# Shaping a nanobody against a grass squalene cyclase domain

The starting design is a nanobody modelled against a squalene cyclase C-terminal domain-containing protein from the grasses (Poaceae), possibly just one domain of that protein. All structures and binding outcomes here come from computation, and none has been measured.

Target sequence: MTARIRKSVLNPSETFLNIVVDHPSVECTSSALQTLAMFRELYPGYRDEEIEKCIKGGSKFIENKQRKDGAWFGSWGVCFTNGTLFAVKGLVSAGRTYENSSSIRKACSFLLSKQLSTGGWGETYPSSANAVYAGTGRPHAVNTAWAMLSLIYAGQVERDPEPLYRAAKELINMQLESGEFPQQEHVGSFNCSFYFNYGNYRNLFPIWALGEFRSRLLAEKKRNNGHD

Starting nanobody: QVQLQESGGGLEQAGDSLRLSCAASGLKFRYYQVGWFRQAPGKEREFVAYIGNPDGSTYYTNSVKGRFTISRDNAKNTVYLQMNSLKPEDTAVYYCARLRVYYYYLHPEYYAYWGQGTQVTVSS

Folding the sequences together gives this model.
Amino acid sequence: MTARIRKSVLNPSETFLNIVVDHPSVECTSSALQTLAMFRELYPGYRDEEIEKCIKGGSKFIENKQRKDGAWFGSWGVCFTNGTLFAVKGLVSAGRTYENSSSIRKACSFLLSKQLSTGGWGETYPSSANAVYAGTGRPHAVNTAWAMLSLIYAGQVERDPEPLYRAAKELINMQLESGEFPQQEHVGSFNCSFYFNYGNYRNLFPIWALGEFRSRLLAEKKRNNGHD
Amino acid sequence: QVQLQESGGGLEQAGDSLRLSCAASGLKFRYYQVGWFRQAPGKEREFVAYIGNPDGSTYYTNSVKGRFTISRDNAKNTVYLQMNSLKPEDTAVYYCARLRVYYYYLHPEYYAYWGQGTQVTVSS
Repeated sequence: MTARIRKSVLNPSETFLNIVVDHPSVECTSSALQTLAMFRELYPGYRDEEIEKCIKGGSKFIENKQRKDGAWFGSWGVCFTNGTLFAVKGLVSAGRTYENSSSIRKACSFLLSKQLSTGGWGETYPSSANAVYAGTGRPHAVNTAWAMLSLIYAGQVERDPEPLYRAAKELINMQLESGEFPQQEHVGSFNCSFYFNYGNYRNLFPIWALGEFRSRLLAEKKRNNGHD
Repeated sequence: QVQLQESGGGLEQAGDSLRLSCAASGLKFRYYQVGWFRQAPGKEREFVAYIGNPDGSTYYTNSVKGRFTISRDNAKNTVYLQMNSLKPEDTAVYYCARLRVYYYYLHPEYYAYWGQGTQVTVSS
């Protein structure tokens, strides 16, 4: 059952939620959860009960779509790494934590089980075509960044940052002298019909993942110094 | 216009109990994750306890586990920190705040709408 808000009252989130209800996917539902959570931050008290009902419904939808191995299929990116990022980010925005959610724990287990010995992730587009995880055995900067972000949102820095240190080292080693990241295998997907690269992903996501990791490490270092 | 207000602090002896309150206006605690933090003189603000929504999951820093209990009364729109078996090490200013979206509950910089704090002093 999809989350729904009554259409009798016009508001900015009503149009977005109607799109989510009519075209349910993990990515769209996750985006709705993130938007509603942020909207509630900006306008506390506005339609709290209706928003909570939608967040509950969207969270259940995402949890129900989780595969037995702990991953989610990505419809707009390659593939289980991308889908898992969206699902984890949506569930975390809805209040799930590693400690209170078997879905988050299984997602972390999935991602860690796919980490290459060199520290990165290298999922490839046959994953989308066959709906079965396929890796090249070589790290991919965008996939590595997606896996890092998923683990970071799930609290991996605070529990055990070792996998993230390995991933960050591999990602930094992939960075070119220009400061950019290399063009690699396609990570964009459209209905599993064709594959492409989003022009800004190769630089955007690696920089985002490294920045978020550094930010979380600094916060963790500050917390440990305060706990002496 | 969200405001959180801590109250209930005071001077206690080791072994005593104290209950802190965090009252909110402008938001309903039942829809948000809330944390208690404390800051001893010369130290950084540190995580004490967390209560989640809607399931009410609770987490505690190890030094207070078994002694402190966080709870929520949705009818009064108030979050409590029951502090039992107080120790001199618990002396600090205690703050409540709401966890921001996408963030892990341990770090104070990931919280918003901090109250002014309430002083708890525990003498030996």

Residues are numbered sequentially along each chain, not by an antibody scheme. The nanobody lies across a mostly helical surface. Its CDR1 loop meets the target's R40, D48 and E52, while CDR2 touches the target's T97, E99 and N100. The long CDR3 stretches from the target's Q34, M38 and E41 across to E158 and the helix bearing R216, A219 and E220. Every substitution below is in the nanobody, and each round is compared with the best design so far.

## The base of CDR3 and the CDR1 edge

Q: What does R98->E do at the base of CDR3?

A: Predicted binding is much weaker. The nanobody's R98 packs against the target's E41 and forms a salt bridge with it. Glutamate would set two negative charges side by side, a likely reason the variant has no reliable pose. The starting design stays.

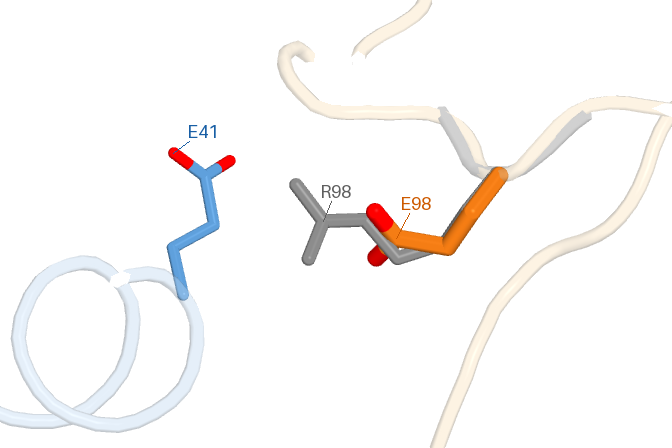
R98->E near the target's E41, overlaid on the earlier pose, with the old side chain gray, the new one orange and target residues blue. Only one of the repeated predictions is pictured each time, with dashes for its possible hydrogen bonds; some don't hold up in repeat predictions, and the text doesn't count them.

Q: How does Y31->K + Y102->M, in CDR1 and CDR3, fare?

A: It comes out far behind in the prediction and is dropped. The nanobody's Y31 lies against the target's R40, D48 and E52, and its backbone hydrogen-bonds to R40. Its Y102 nestles among the target's Q34, M38, K89 and S93. Flexible chains may fill these sites less well than flat rings, but the pose is uncertain and neither substitution can be singled out.

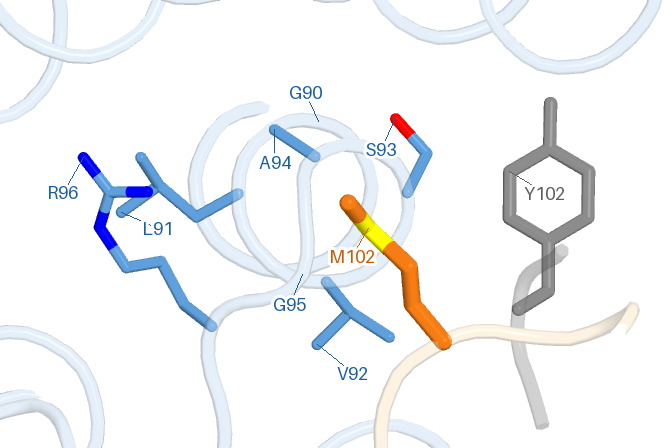
Y102->M overlaid on the earlier pose, with the target's G90 through R96.

Q: And Y31->V + D55->E?

A: This pair ranks far lower, with no dependable pose, and is set aside. Valine offers much less surface than tyrosine to the target's R40, D48 and E52. The nanobody's D55, in CDR2, only grazes the target's N100, so the lost ring is the likelier cause, though that is an inference.

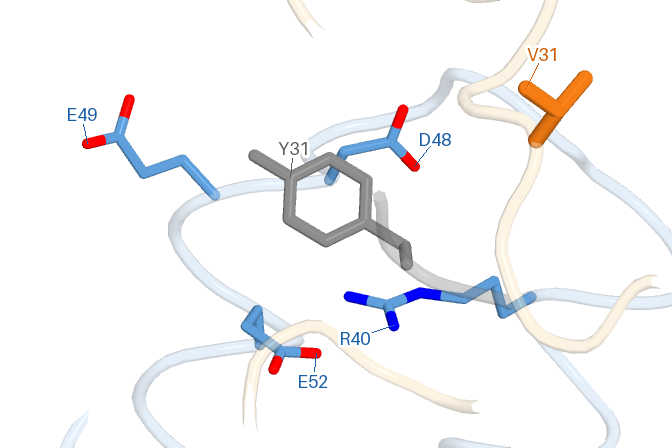
Y31->V overlaid on the earlier pose, beside the target's R40, D48, E49 and E52.

Q: What happens with Y31->W + Y105->R?

A: The pair is predicted to weaken binding and is not kept. Tryptophan preserves an aromatic surface in CDR1 but needs more room. In CDR3, arginine replaces a ring resting on the target's E99. Those opposite charges could attract, yet no trustworthy pose emerges to show such a pairing.

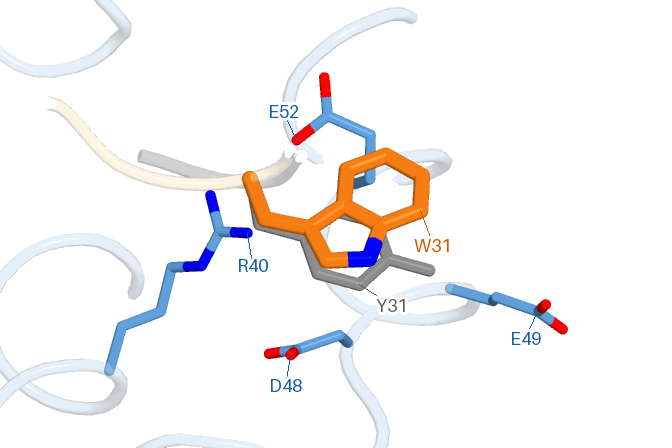
Y31->W with the target's R40, D48, E49 and E52.

Q: Where does Y31->E + Y110->F land?

A: Far behind in the prediction, so the starting design remains. Glutamate brings a negative charge toward the target's acidic D48 and E52, where repulsion is plausible. The nanobody's Y110, which lies on the target's R216 and A219 from CDR3, loses only its hydroxyl. That looks the milder change, but the unresolved pose cannot confirm it.

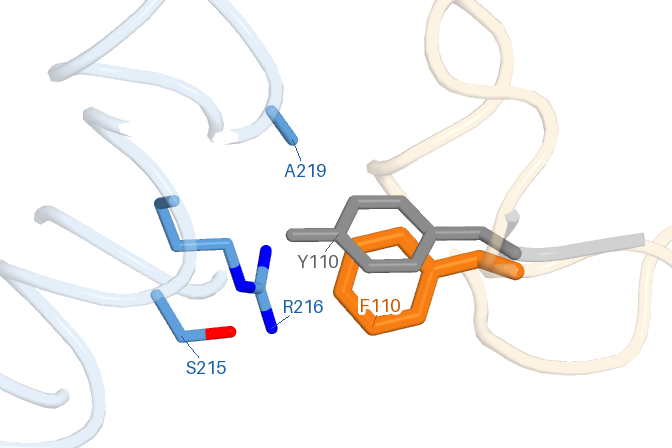
Y110->F overlaid on the earlier pose, near the target's S215, R216 and A219.

Q: What is the effect of Y32->W in CDR1?

A: It is computed to be strongly unfavorable and is discarded. The nanobody's Y32 packs on the target's R40 and hydrogen-bonds to its backbone. Tryptophan is bulkier and lacks the hydroxyl, so it may fit poorly here; the model cannot place the variant with confidence.

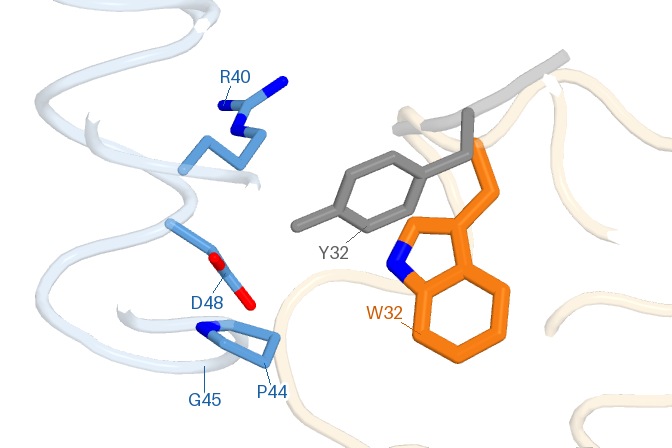
Y32->W overlaid on the earlier pose, among the target's R40, P44, G45 and D48.

## The middle of CDR3 and the CDR2 flank

Q: What follows from Y102->F?

A: Predicted binding is stronger, and this becomes the best design so far. The ring still packs against the target's Q34, M38, K89 and S93, and the backbone still hydrogen-bonds to the target's R216. The bond to Q34 disappears, as does the one from the nanobody's Y32 to the target's R40 backbone. These losses do not explain the gain. Perhaps the site suits a nonpolar ring because burying a hydroxyl costs more than its bond returns.

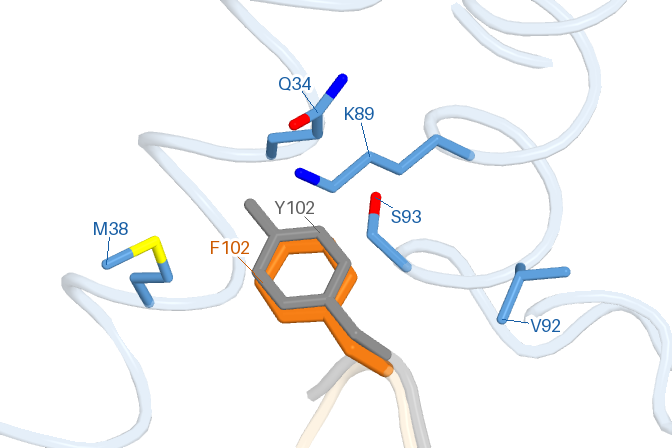
Y102->F with the target's Q34, M38, K89, V92 and S93.

Q: With F102 in place, how does Y59->K + Y104->N do?

A: It ranks much lower and is abandoned. The nanobody's Y59, in CDR2, packs on the target's E99 and hydrogen-bonds to T97 and the backbone of N100. Its Y104, in CDR3, hydrogen-bonds to the target's E99 and packs on G155 and E158. Removing both rings may leave this patch poorly covered, though no credible pose shows which loss matters.

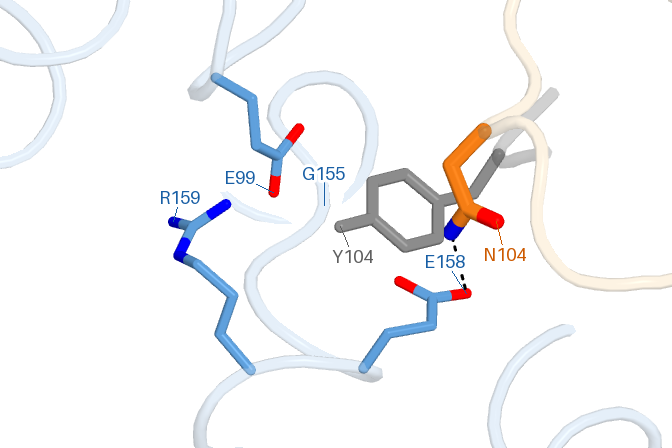
Y104->N beside the target's E99, G155, E158 and R159.

Q: What about S57->K in CDR2?

A: Predicted binding is far weaker, so serine stays. The nanobody's S57 merely brushes the target's N100, and that contact does not account for so large a drop. Despite the target's acidic E99 nearby, lysine yields no settled pose. It might crowd the site or disturb the loop.

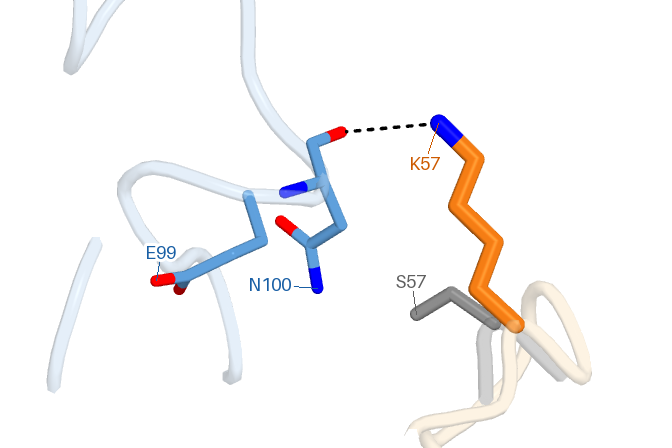
S57->K near the target's E99 and N100.

## The CDR1 and CDR2 contacts and the base of CDR3

Q: How does Y31->F + Y59->F compare?

A: It comes out far ahead in the prediction, and both substitutions are carried forward. The nanobody's F31 keeps the backbone bond to the target's R40 and extends its packing from D48 and E52 to R40 and E49. Its F59 stays on the target's E99 but gives up the bonds to T97 and N100.

Elsewhere, the nanobody's Y32 regains its bond to the target's R40 backbone, while its Q33 loses one to the target's G95 backbone. Its R30 gains a salt bridge with the target's E49, though it also nears the target's positively charged K56. A better-seated CDR1 could explain the gain, but the credit belongs to the pair.

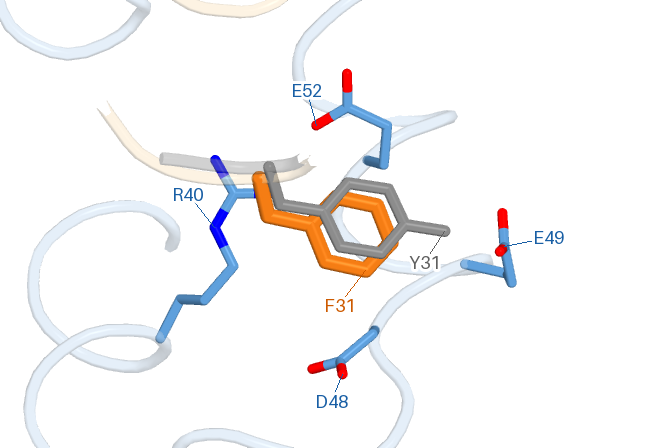
Y31->F against the target's R40, D48, E49 and E52.

Q: What does F31->V + L106->T bring?

A: The pair is computed to be highly unfavorable, with no convincing pose, and is left behind. Valine removes the ring spanning the target's R40, D48, E49 and E52. In CDR3, short, polar threonine replaces a leucine lying against the target's E158 and R223. Both probably sacrifice packing surface.

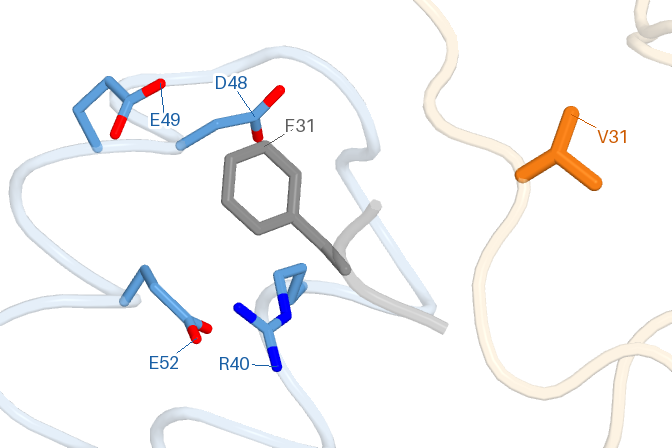
F31->V overlaid on the earlier pose, with the target's R40, D48, E49 and E52.

Q: How does CDR3 respond to L99->A + V101->I?

A: The variant ranks far lower and is not adopted. The nanobody's L99 only skims the target's E41, and alanine makes no lasting contact. V101 packs on the target's A37, E41 and S93, with a backbone bond to E41; I101 touches A37 and M38 and loses that bond. The nanobody's P54, Y103 and E109 also lose contact with the target's K56, R216 and A219, respectively. Extra bulk at 101 or lost support at 99 may unseat the loop.

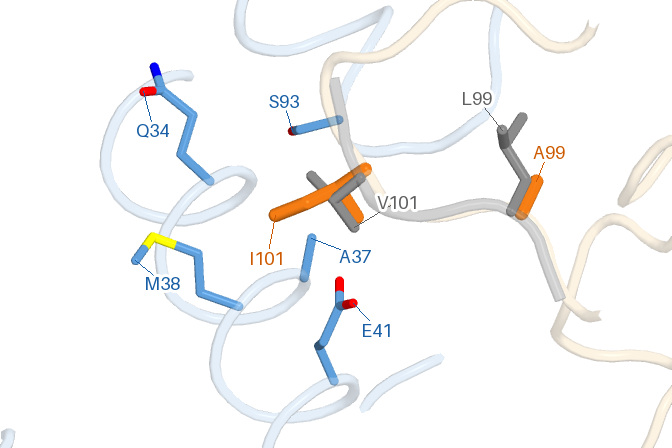
L99->A + V101->I near the target's Q34, A37, M38, E41 and S93.

## The surface around the target's E99 and E158

Q: What comes of P54->V + Y104->N?

A: The pair is predicted to strengthen binding, and both substitutions are kept. In CDR2, P54 touches the target's K56, whereas V54 packs on G95 and R96. N104 retains contact with the target's E158 but lets go of E99 and G155.

The nanobody's N53 gains a hydrogen bond to the target's A94 backbone, its S57 packs on the target's N100, and its K28 forms a salt bridge with the target's E49. Its V2 and V101 lose contact with the target's P44 and S93, respectively. Replacing rigid proline may let CDR2 settle closer. Y104->N also appears in the lower-ranked pair with Y59->K, so it is tolerated here without being shown to help.

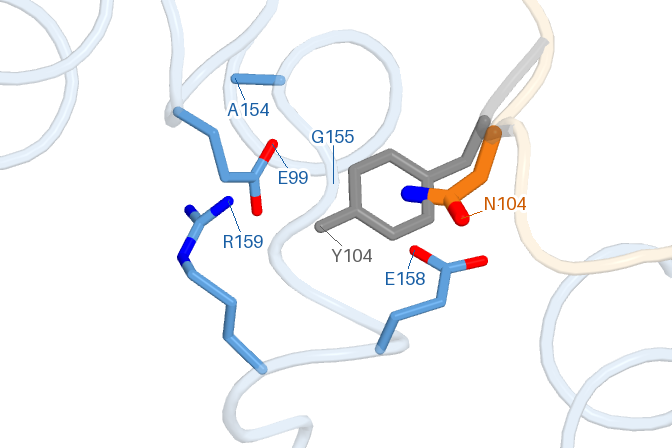
Y104->N with the target's E99, A154, G155, E158 and R159.

Q: What is the result of Y105->I + L106->F?

A: Predicted binding is much weaker, and the pair is rejected. The nanobody's Y105 packs on the target's E99, but isoleucine hardly reaches E99 or T97. Position 106 leaves the target's E158 and R223 for E99, and the pose shifts. The nanobody's V2, F102 and Y103 pick up the target's P44, V92 and Y153, respectively. However, its F31 stops packing on the target's R40, and its Y32 and N53 lose their bonds to the target's backbone. Moving the ring one position along seems to unsettle all three loops.

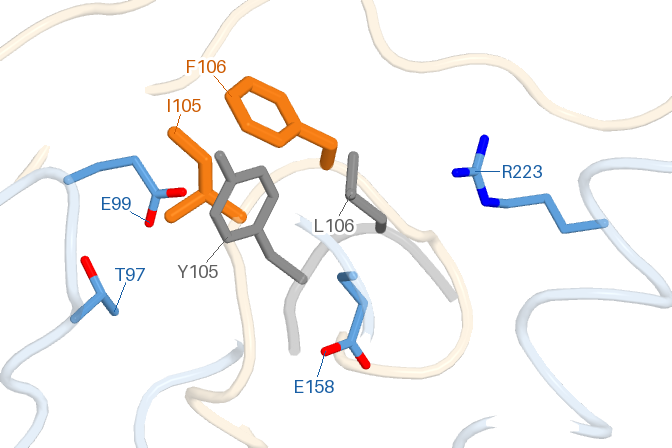
Y105->I + L106->F with the target's T97, E99, E158 and R223.

## What the target wants from a binder

The best design overall carries Y31->F + P54->V + Y59->F + Y102->F + Y104->N. It ranks far higher than the start, with a confidently predicted interface.

Final nanobody: QVQLQESGGGLEQAGDSLRLSCAASGLKFRFYQVGWFRQAPGKEREFVAYIGNVDGSTFYTNSVKGRFTISRDNAKNTVYLQMNSLKPEDTAVYYCARLRVFYNYLHPEYYAYWGQGTQVTVSS

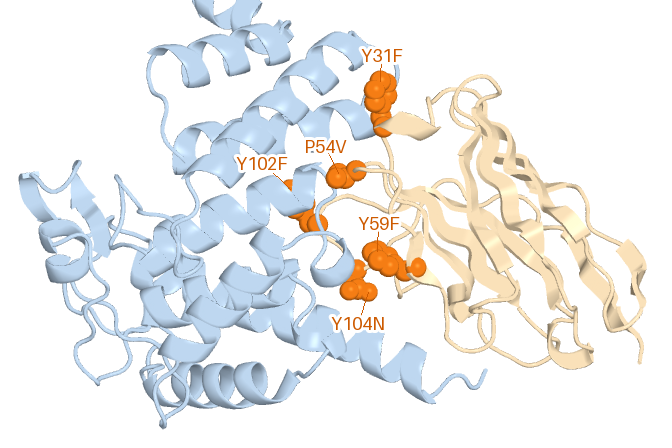
The whole final complex, with the target pale blue, the nanobody pale orange and side chains that differ from the start as orange spheres.

In CDR1, the predictions favor phenylalanine at 31 and tyrosine at 32 against the target's R40, with the basic K28 and R30 facing its D48 and E49. In CDR2, they favor valine at 54, small serine at 57 and phenylalanine at 59 along the target's G95 to N100 stretch.

In CDR3, they favor R98 paired with the target's E41, compact V101 beside it, and a nonpolar ring at 102 near the target's M38 and K89. The nanobody's Y105 covers the target's E99, L106 lies on E158 and R223, and the untested H107 hydrogen-bonds to E158 and E220. Position 104 can do without its ring.

The clearest things to avoid, by these predictions, are an acid at 98, tryptophan at 32 and lysine at 57. Variants with anything but tyrosine or phenylalanine at 31, or with changes at 99, 101, 105 or 106, also rank lower. That evidence, like the support for F31, V54 and F59, comes only from paired substitutions.